Substitutions in an antibody Fv directed at an HPt domain

The target was a histidine-containing phosphotransfer (HPt) domain-containing protein from an unclassified Mucilaginibacter.

Target sequence (residues unprefixed): MNANKPYDLTTIYAISDNNPEFLEKLLLVFTDAVSADIISLKAAANDNNWPEVGQLAHKIKPSLSHFGITSLTDVIRGLEHNSGTDSAYLKAMVNQLDNVMGNVLMGLKEEFPAVFK

Starting Fv (heavy chain H:, light chain L:, each numbered sequentially): VH: EVQLQESGPSLVKPSQTLSLTCSVTGDSVEYNLWSWIRKFPGNKLEYMGYILSEDFIDYHPSLKSRISITRDTSKNQYYLQLNSVTTEDTATYYCASHMGRVWGAGTTVTVSS VL: DIVLTQSPATLSVTPGDSVSLSCRASQSVSRNLHWYQQKSHESPRLLIKYANQLMSGIPSRFSGSGSGTDFTLSINSVETEDFGMYFCQQLYSSPWTFGGGTKLEIK

The predicted pose of the binder on its target:
Amino acid sequence: MNANKPYDLTTIYAISDNNPEFLEKLLLVFTDAVSADIISLKAAANDNNWPEVGQLAHKIKPSLSHFGITSLTDVIRGLEHNSGTDSAYLKAMVNQLDNVMGNVLMGLKEEFPAVFK
Amino acid sequence: EVQLQESGPSLVKPSQTLSLTCSVTGDSVEYNLWSWIRKFPGNKLEYMGYILSEDFIDYHPSLKSRISITRDTSKNQYYLQLNSVTTEDTATYYCASHMGRVWGAGTTVTVSS
Amino acid sequence: DIVLTQSPATLSVTPGDSVSLSCRASQSVSRNLHWYQQKSHESPRLLIKYANQLMSGIPSRFSGSGSGTDFTLSINSVETEDFGMYFCQQLYSSPWTFGGGTKLEIK
Repeated sequence: MNANKPYDLTTIYAISDNNPEFLEKLLLVFTDAVSADIISLKAAANDNNWPEVGQLAHKIKPSLSHFGITSLTDVIRGLEHNSGTDSAYLKAMVNQLDNVMGNVLMGLKEEFPAVFK
Repeated sequence: EVQLQESGPSLVKPSQTLSLTCSVTGDSVEYNLWSWIRKFPGNKLEYMGYILSEDFIDYHPSLKSRISITRDTSKNQYYLQLNSVTTEDTATYYCASHMGRVWGAGTTVTVSS
Repeated sequence: DIVLTQSPATLSVTPGDSVSLSCRASQSVSRNLHWYQQKSHESPRLLIKYANQLMSGIPSRFSGSGSGTDFTLSINSVETEDFGMYFCQQLYSSPWTFGGGTKLEIK
């Protein structure tokens, strides 16, 4: 595996157990759902709705784990448990989440061009 | 070693909701695929559905209007809820994971007046 | 839904016989077919995944073959512990469906 990849699909391959139809479903459903949740999370952050940001971060967290996106482990925890944290710092964490996930999606499209068209 | 154990009522009246719990040890319910499968009298197996995450749940189409599969990661459990049961829902219910490598012991549920 | 038809419905044999159990899919499922054994009062046990991959701890007298629509579970020299129900399951397309089963019983 490439050590520079922003994801690690070991868990995804184990879950799919080499079932190509199920692997395709996992890739599509998770990336679509996470993309939608990140859009909602960014909107909530722009409105300074930090309780909603926390709920959305909690919702996204299992997908990050399944896709081995370990660079965001502290970011997603900090967004989930955001009470007492400066809003400018939280908005910077939202940007980091968005940037890393953009790289993840681009990498998945490259590795699985038939799945993502 | 991963172990699954079903719990819930053995008798449910028609039109009520069947609620079952699967308790998981040896693995986290937060990861992997966790499913419910039932075996009818007459040895017919039906894959009812599974949960991988709150964003990734799949149900058998014939059950879609009345089934719910949920999980509680803090208790390491996942659940089956089947609404509006009839006598045709009488079956042995299994929790299962890892694409059928691990099964619970099963719990027999009778739907009767 | 993909229908899996297992035949025969019942197979009566003497210990030591070799048998073949059939599973036929209504459309291709590639190699995404599992075989399970279920003995009386037990949970199903996965014997073979992906048509021909024998699970760890399953005796070598069990084997599987086939792809596409026609699949076979073979038991070479049946032992008394092998009697029970056998099910195939496809995992190619949702909903994942099971066959109706074959009962292997003592003659």

All structures and changes in binding were computed predictions, unconfirmed by measurement.

1. The H:E30I, H:Y31R and L:W96L substitutions were predicted to reduce affinity. In CDR-H1, H:E30 had grazed K61, P62 and H66, while H:Y31 had packed against S65 and H66. L:W96 in CDR-L3 had rested on F22. No reliable pose emerged, and the starting design remained the incumbent.

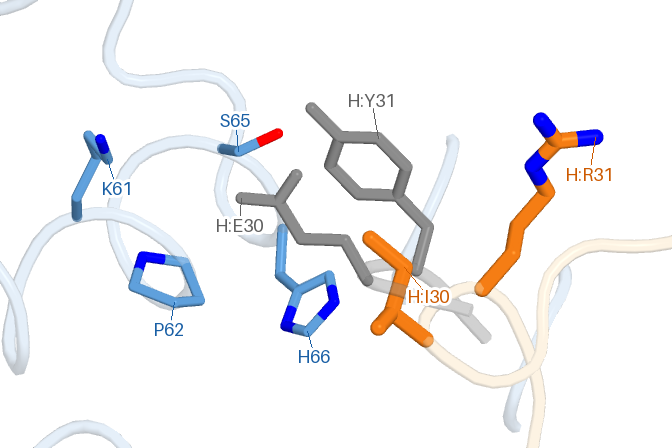
H:E30I and H:Y31R near K61, P62, S65 and H66, with old side chains gray, new ones orange and target residues blue. Each close-up shows one of several predicted models, with close polar atoms joined by dashes; the description keeps to bonds found in a majority of the models.

2. The variant carrying H:M99F and L:Y92R performed worse than the incumbent in prediction. H:M99 in CDR-H3 had brushed I15, S16, D17, N19 and F22, and L:Y92 in CDR-L3 had lain against E21. Arginine could in principle pair with that glutamate, but the complex could not be modelled with confidence.

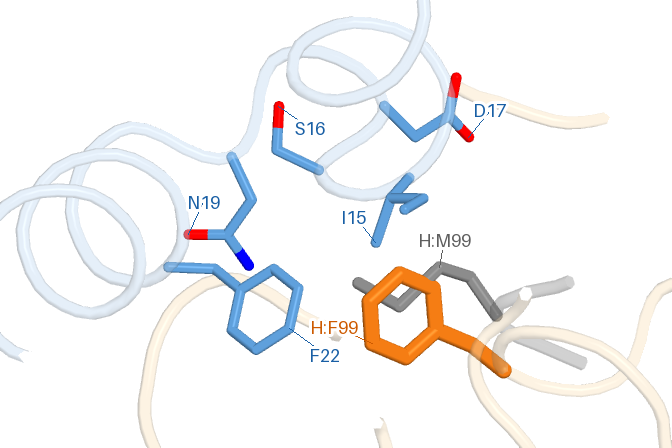
H:M99F beside I15, S16, D17, N19 and F22.

3. After H:D55E and H:F56A in CDR-H2, predicted affinity was lower. H:D55 had formed a salt bridge with K59 while lying near the like-charged D37. H:F56 had covered F22, K25, L26, V29 and F30. No dependable pose remained, perhaps because alanine gave up hydrophobic surface while glutamate preserved the repulsion.

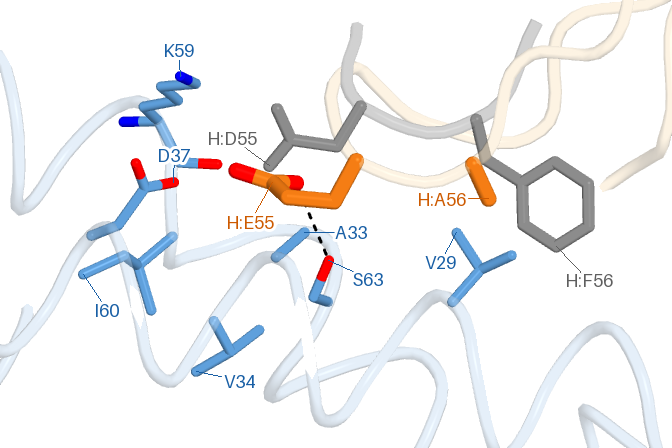
H:D55E and H:F56A near V29, A33, D37 and K59.

4. The H:S53F and H:M99F substitutions were predicted to be roughly neutral, and the incumbent stayed. H:S53 in CDR-H2 had scarcely reached F30, whereas phenylalanine packed on S63 and H66. H:F99 settled against F22. These gains may have been offset in the light chain, where L:Y50 in CDR-L2 lost its S16 backbone hydrogen bond and N19 packing, and L:Y92 left E21.

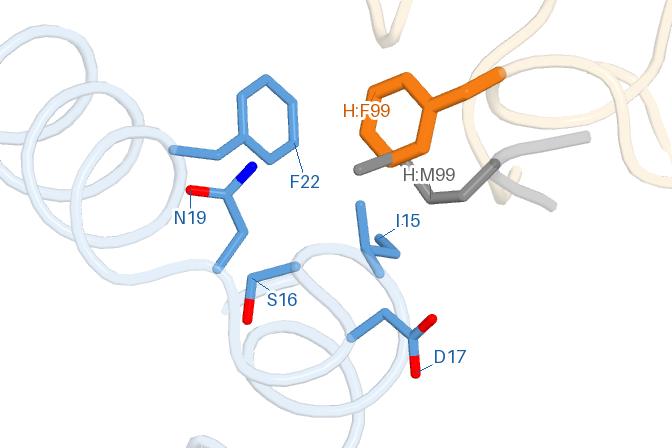
H:M99F with I15, S16, D17, N19 and F22.

5. Against the target, the H:D58E and L:N32T variant was computed to perform worse than the incumbent. H:D58 in CDR-H2 had made a salt bridge with K25, and L:N32 in CDR-L1 a hydrogen bond with N19. Both replacements were polar but altered the reach of the side chain, which may explain why no credible pose was found.

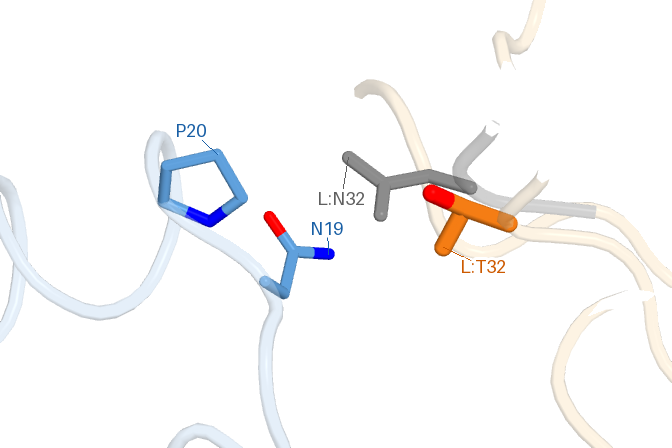
L:N32T next to N19 and P20.

6. After H:L33Q and H:D58Q, expected affinity was lower. The first placed a polar amide where a CDR-H1 leucine had packed on F22, and the second removed the charge that paired with K25. Either could have contributed, and the binding pose was left uncertain.

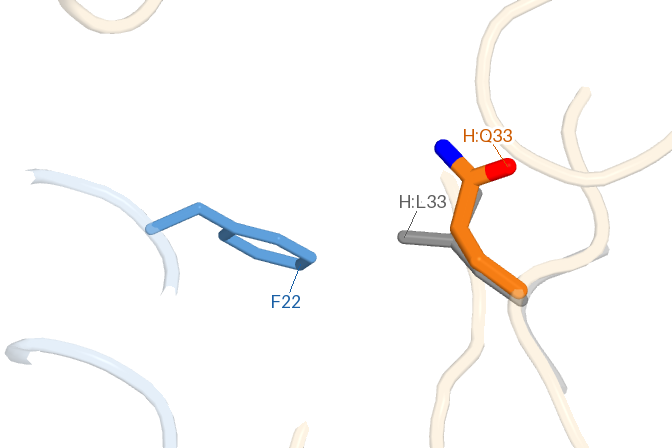
H:L33Q near F22, with the variant superimposed on the earlier design's pose.

7. The H:S53D, H:D55Y and H:H98I substitutions were predicted to enhance affinity, and this candidate became the incumbent. H:D53 hydrogen-bonded to S63 and H66, where serine had contributed little. H:Y55 gave up the K59 salt bridge but packed along A33, V34, D37, K59 and I60, replacing the repulsion from D37 with a hydrogen bond. In CDR-H3, H:I98 reached F22, whereas histidine had held no steady contact. Each change was chemically plausible, but their shares could not be separated.

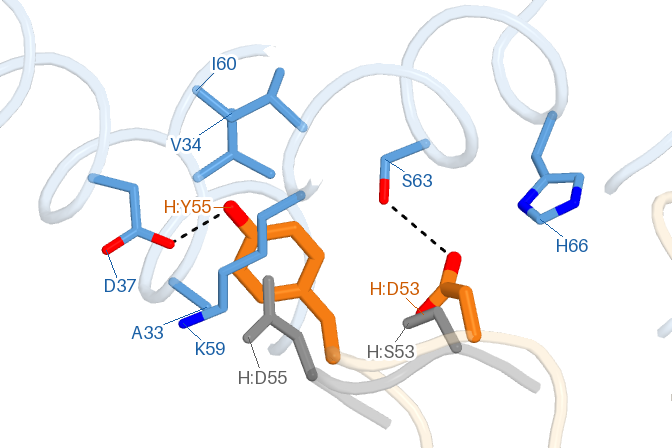
H:D55Y and H:S53D among A33, V34, D37, K59, I60, S63 and H66.

8. The variant with H:D53F, H:Y55E and L:Q53K fared worse than the incumbent in the modelling, yielding no trustworthy pose. Phenylalanine could not keep the hydrogen bonds to S63 and H66, and glutamate returned a negative charge to the position facing D37. L:Q53 in CDR-L2 had no stable target contact to lose.

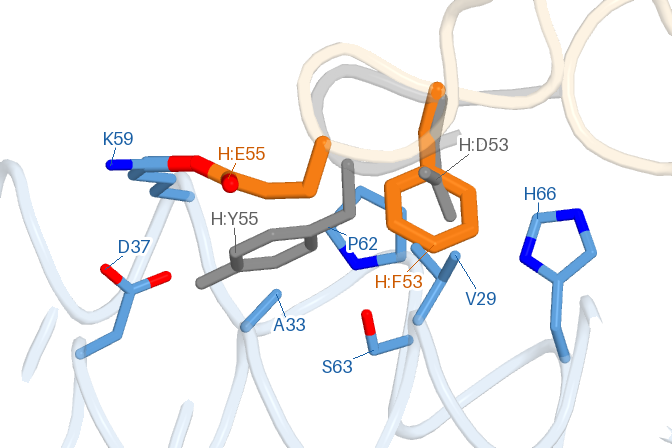
H:Y55E and H:D53F near A33, D37, K59, S63 and H66.

9. After H:E54D and L:Y92F, predicted affinity was about the same, and neither was retained. The shorter acid in CDR-H2 still packed on K59. L:F92 lay more fully against E21 than tyrosine had, and L:N32 gained a hydrogen bond to E21 as the L:S93 backbone lost one. L:Y50 also stopped packing on D17, so gains and losses appeared to balance.

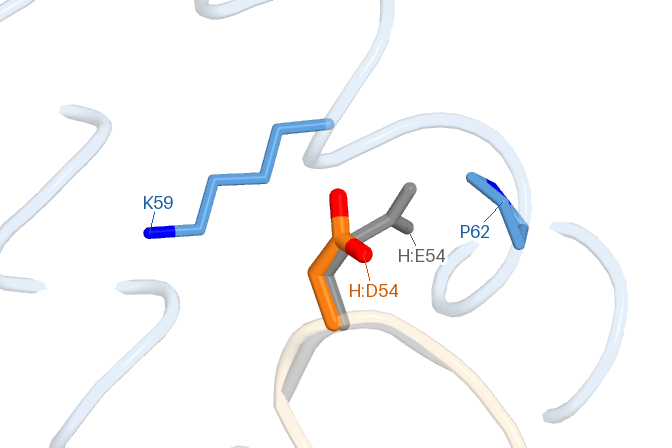
H:E54D beside K59 and P62.

10. The H:Y31D and H:F56V substitutions were computed to enhance affinity, giving a new incumbent. H:D31 surrendered the tyrosine's packing on H66 and only grazed I15. H:V56 kept the contact with L26 but not V29, and L:Y50 lost its hydrogen bond and packing with D17. These contacts did not explain the improvement.

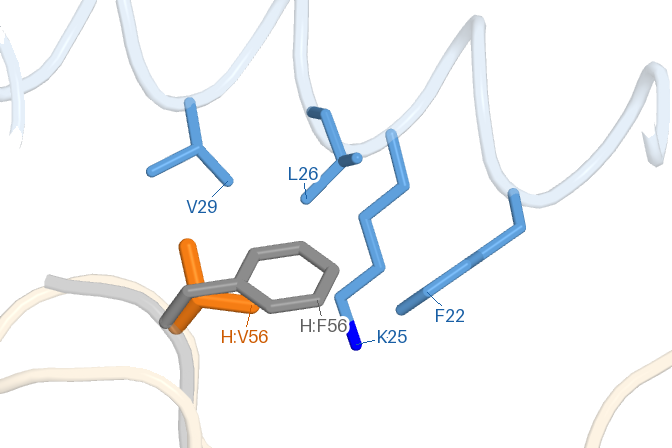
H:F56V facing F22, K25, L26 and V29.

11. The H:Y55F, H:D58G and L:Y92L variant was predicted to perform worse than the incumbent. H:F55 retained the tyrosine's packing and added I60, but lacked the hydroxyl that bonded to D37. Glycine abolished the salt bridge with K25, which also lost its hydrogen bond from H:Y50. L:L92 packed on E21, which tyrosine had only skimmed. The polar losses probably outweighed the added packing.

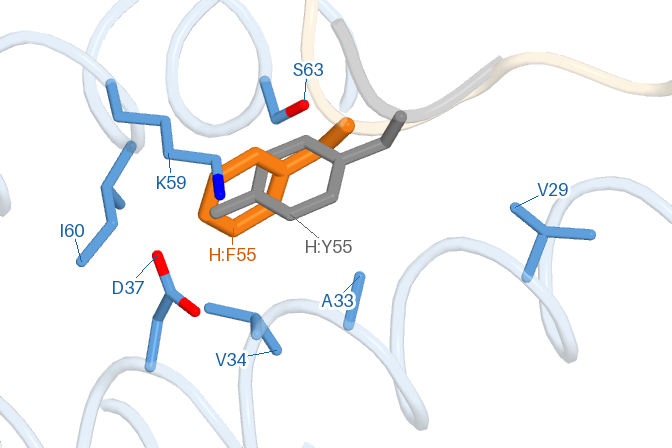
H:Y55F among A33, V34, D37, K59 and I60.

12. After H:D53Y and H:Y55E, predicted affinity was far lower, and no convincing pose was obtained. A bulky ring replaced an aspartate that had been in light contact with P62, S63 and H66, while an acid replaced the hydrogen-bond donor to D37. Every candidate with H:E55 so far had fared poorly, consistent with charge repulsion, although it had never been introduced alone.

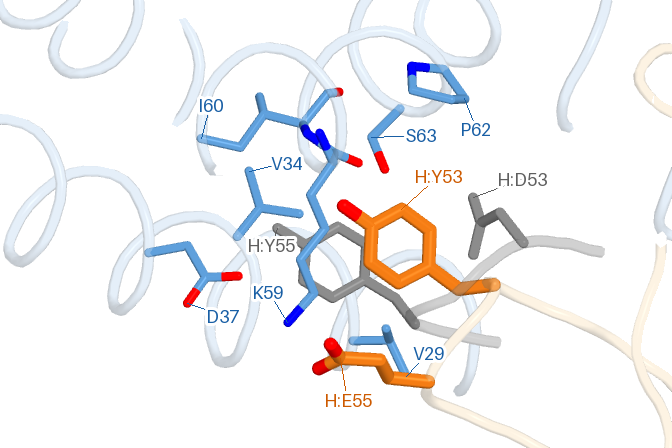
H:Y55E and H:D53Y near D37, K59, P62 and S63, with the variant overlaid on the earlier design's pose.

13. The H:Y50Q and H:Y55K substitutions were predicted to enhance affinity, and both passed into the new incumbent. H:K55 still packed on A33, D37 and K59, and exchanged the hydrogen bond to D37 for a salt bridge. H:Q50 in CDR-H2 merely brushed L26, giving up the tyrosine's F22 packing and K25 hydrogen bond. Elsewhere, H:L33 gained L26, and H:D53 packed on P62 and bonded to S63. Charge complementarity was a likely contributor, though it was not isolated.

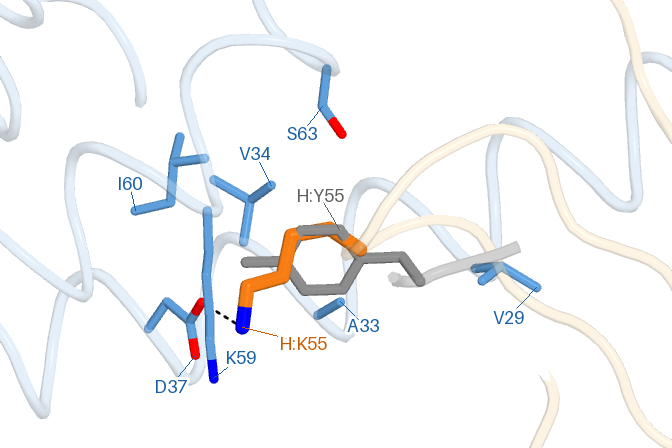
H:Y55K among A33, V34, D37 and K59.

14. Against the target, the L:Y92R and L:W96F variant was modelled as worse than the incumbent. L:R92 kept the packing on E21 and added a salt bridge. However, L:F96 held only F22 where tryptophan had also spanned K25, and L:Y50 lost a hydrogen bond to D17. The exposed ion pair apparently did not compensate.

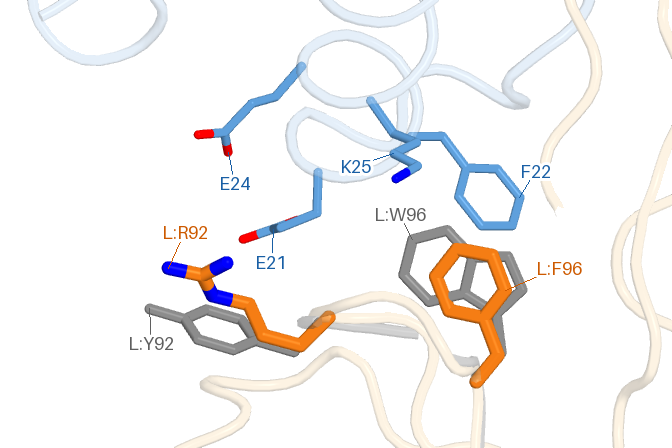
L:W96F and L:Y92R beside E21, F22, E24 and K25.

15. After H:V56L and L:N32Y, computed affinity was lower. Leucine met the same residues that valine had by then engaged: V29, F30 and F67. L:Y32 packed on N19 and P20 but forfeited the asparagine's hydrogen bonds to N19 and E21. L:W96 gained E21, while L:Y50, L:Y92 and L:S94 lost packing on N19, E21 and K25, respectively. The light-chain disturbance seemed the likelier cause.

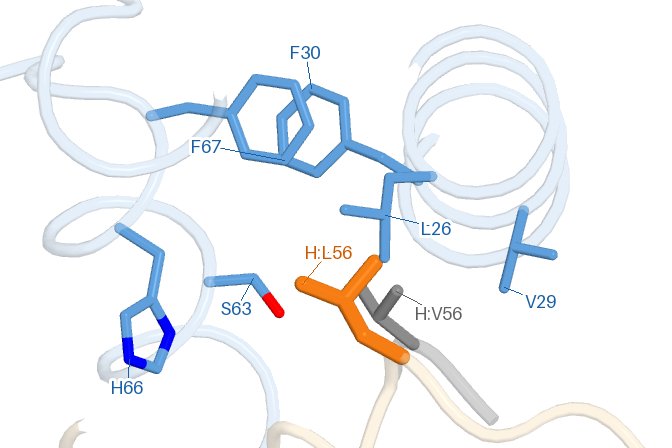
H:V56L facing L26, V29, F30 and F67.

Candidate 13 was the best overall, carrying H:Y31D, H:Y50Q, H:S53D, H:D55K, H:F56V and H:H98I. It was predicted to bind far better than the starting design, with moderate confidence in the modelled interface.

Final sequence: VH: EVQLQESGPSLVKPSQTLSLTCSVTGDSVEDNLWSWIRKFPGNKLEYMGQILDEKVIDYHPSLKSRISITRDTSKNQYYLQLNSVTTEDTATYYCASIMGRVWGAGTTVTVSS VL: DIVLTQSPATLSVTPGDSVSLSCRASQSVSRNLHWYQQKSHESPRLLIKYANQLMSGIPSRFSGSGSGTDFTLSINSVETEDFGMYFCQQLYSSPWTFGGGTKLEIK

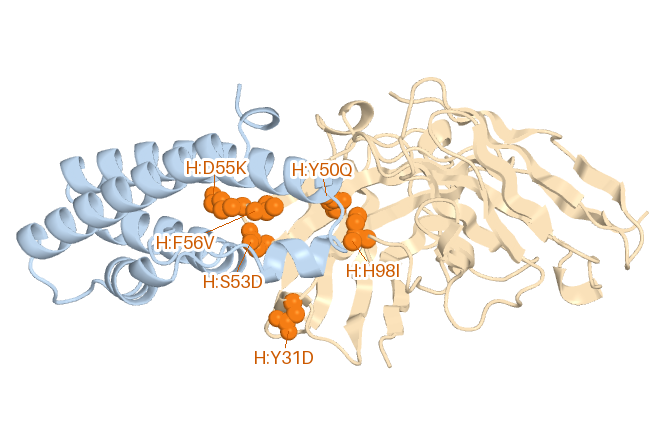
The final complex, with the target pale blue, the binder pale orange and side chains differing from the start as orange spheres.

The predictions favored a hydrophobic core bordered by matched polar groups. In the core, aliphatic side chains served at H:56 (against V29, F30 and F67), H:33 (I15 and L26) and H:98 (F22), with tryptophan at L:96 covering F22 and K25. Around it, the preferred residues were lysine, or earlier tyrosine, at H:55 for D37, aspartate at H:53 for S63 and H66, aspartate at H:58 for K25, and asparagine at L:32 for N19 and E21. H:R101 and the framework residue L:K49 formed salt bridges with D17, supported by hydrogen bonds from L:Y50, although none of these was varied.

The predictions disfavored candidates with glutamate at H:55, alanine at H:56, glutamine at H:33 or arginine at L:92, and all those that replaced H:D58, L:N32 or L:W96. Aromatic rings at H:53 brought no net gain. Because every candidate combined substitutions, these preferences were inferences from combinations rather than established effects of single residues.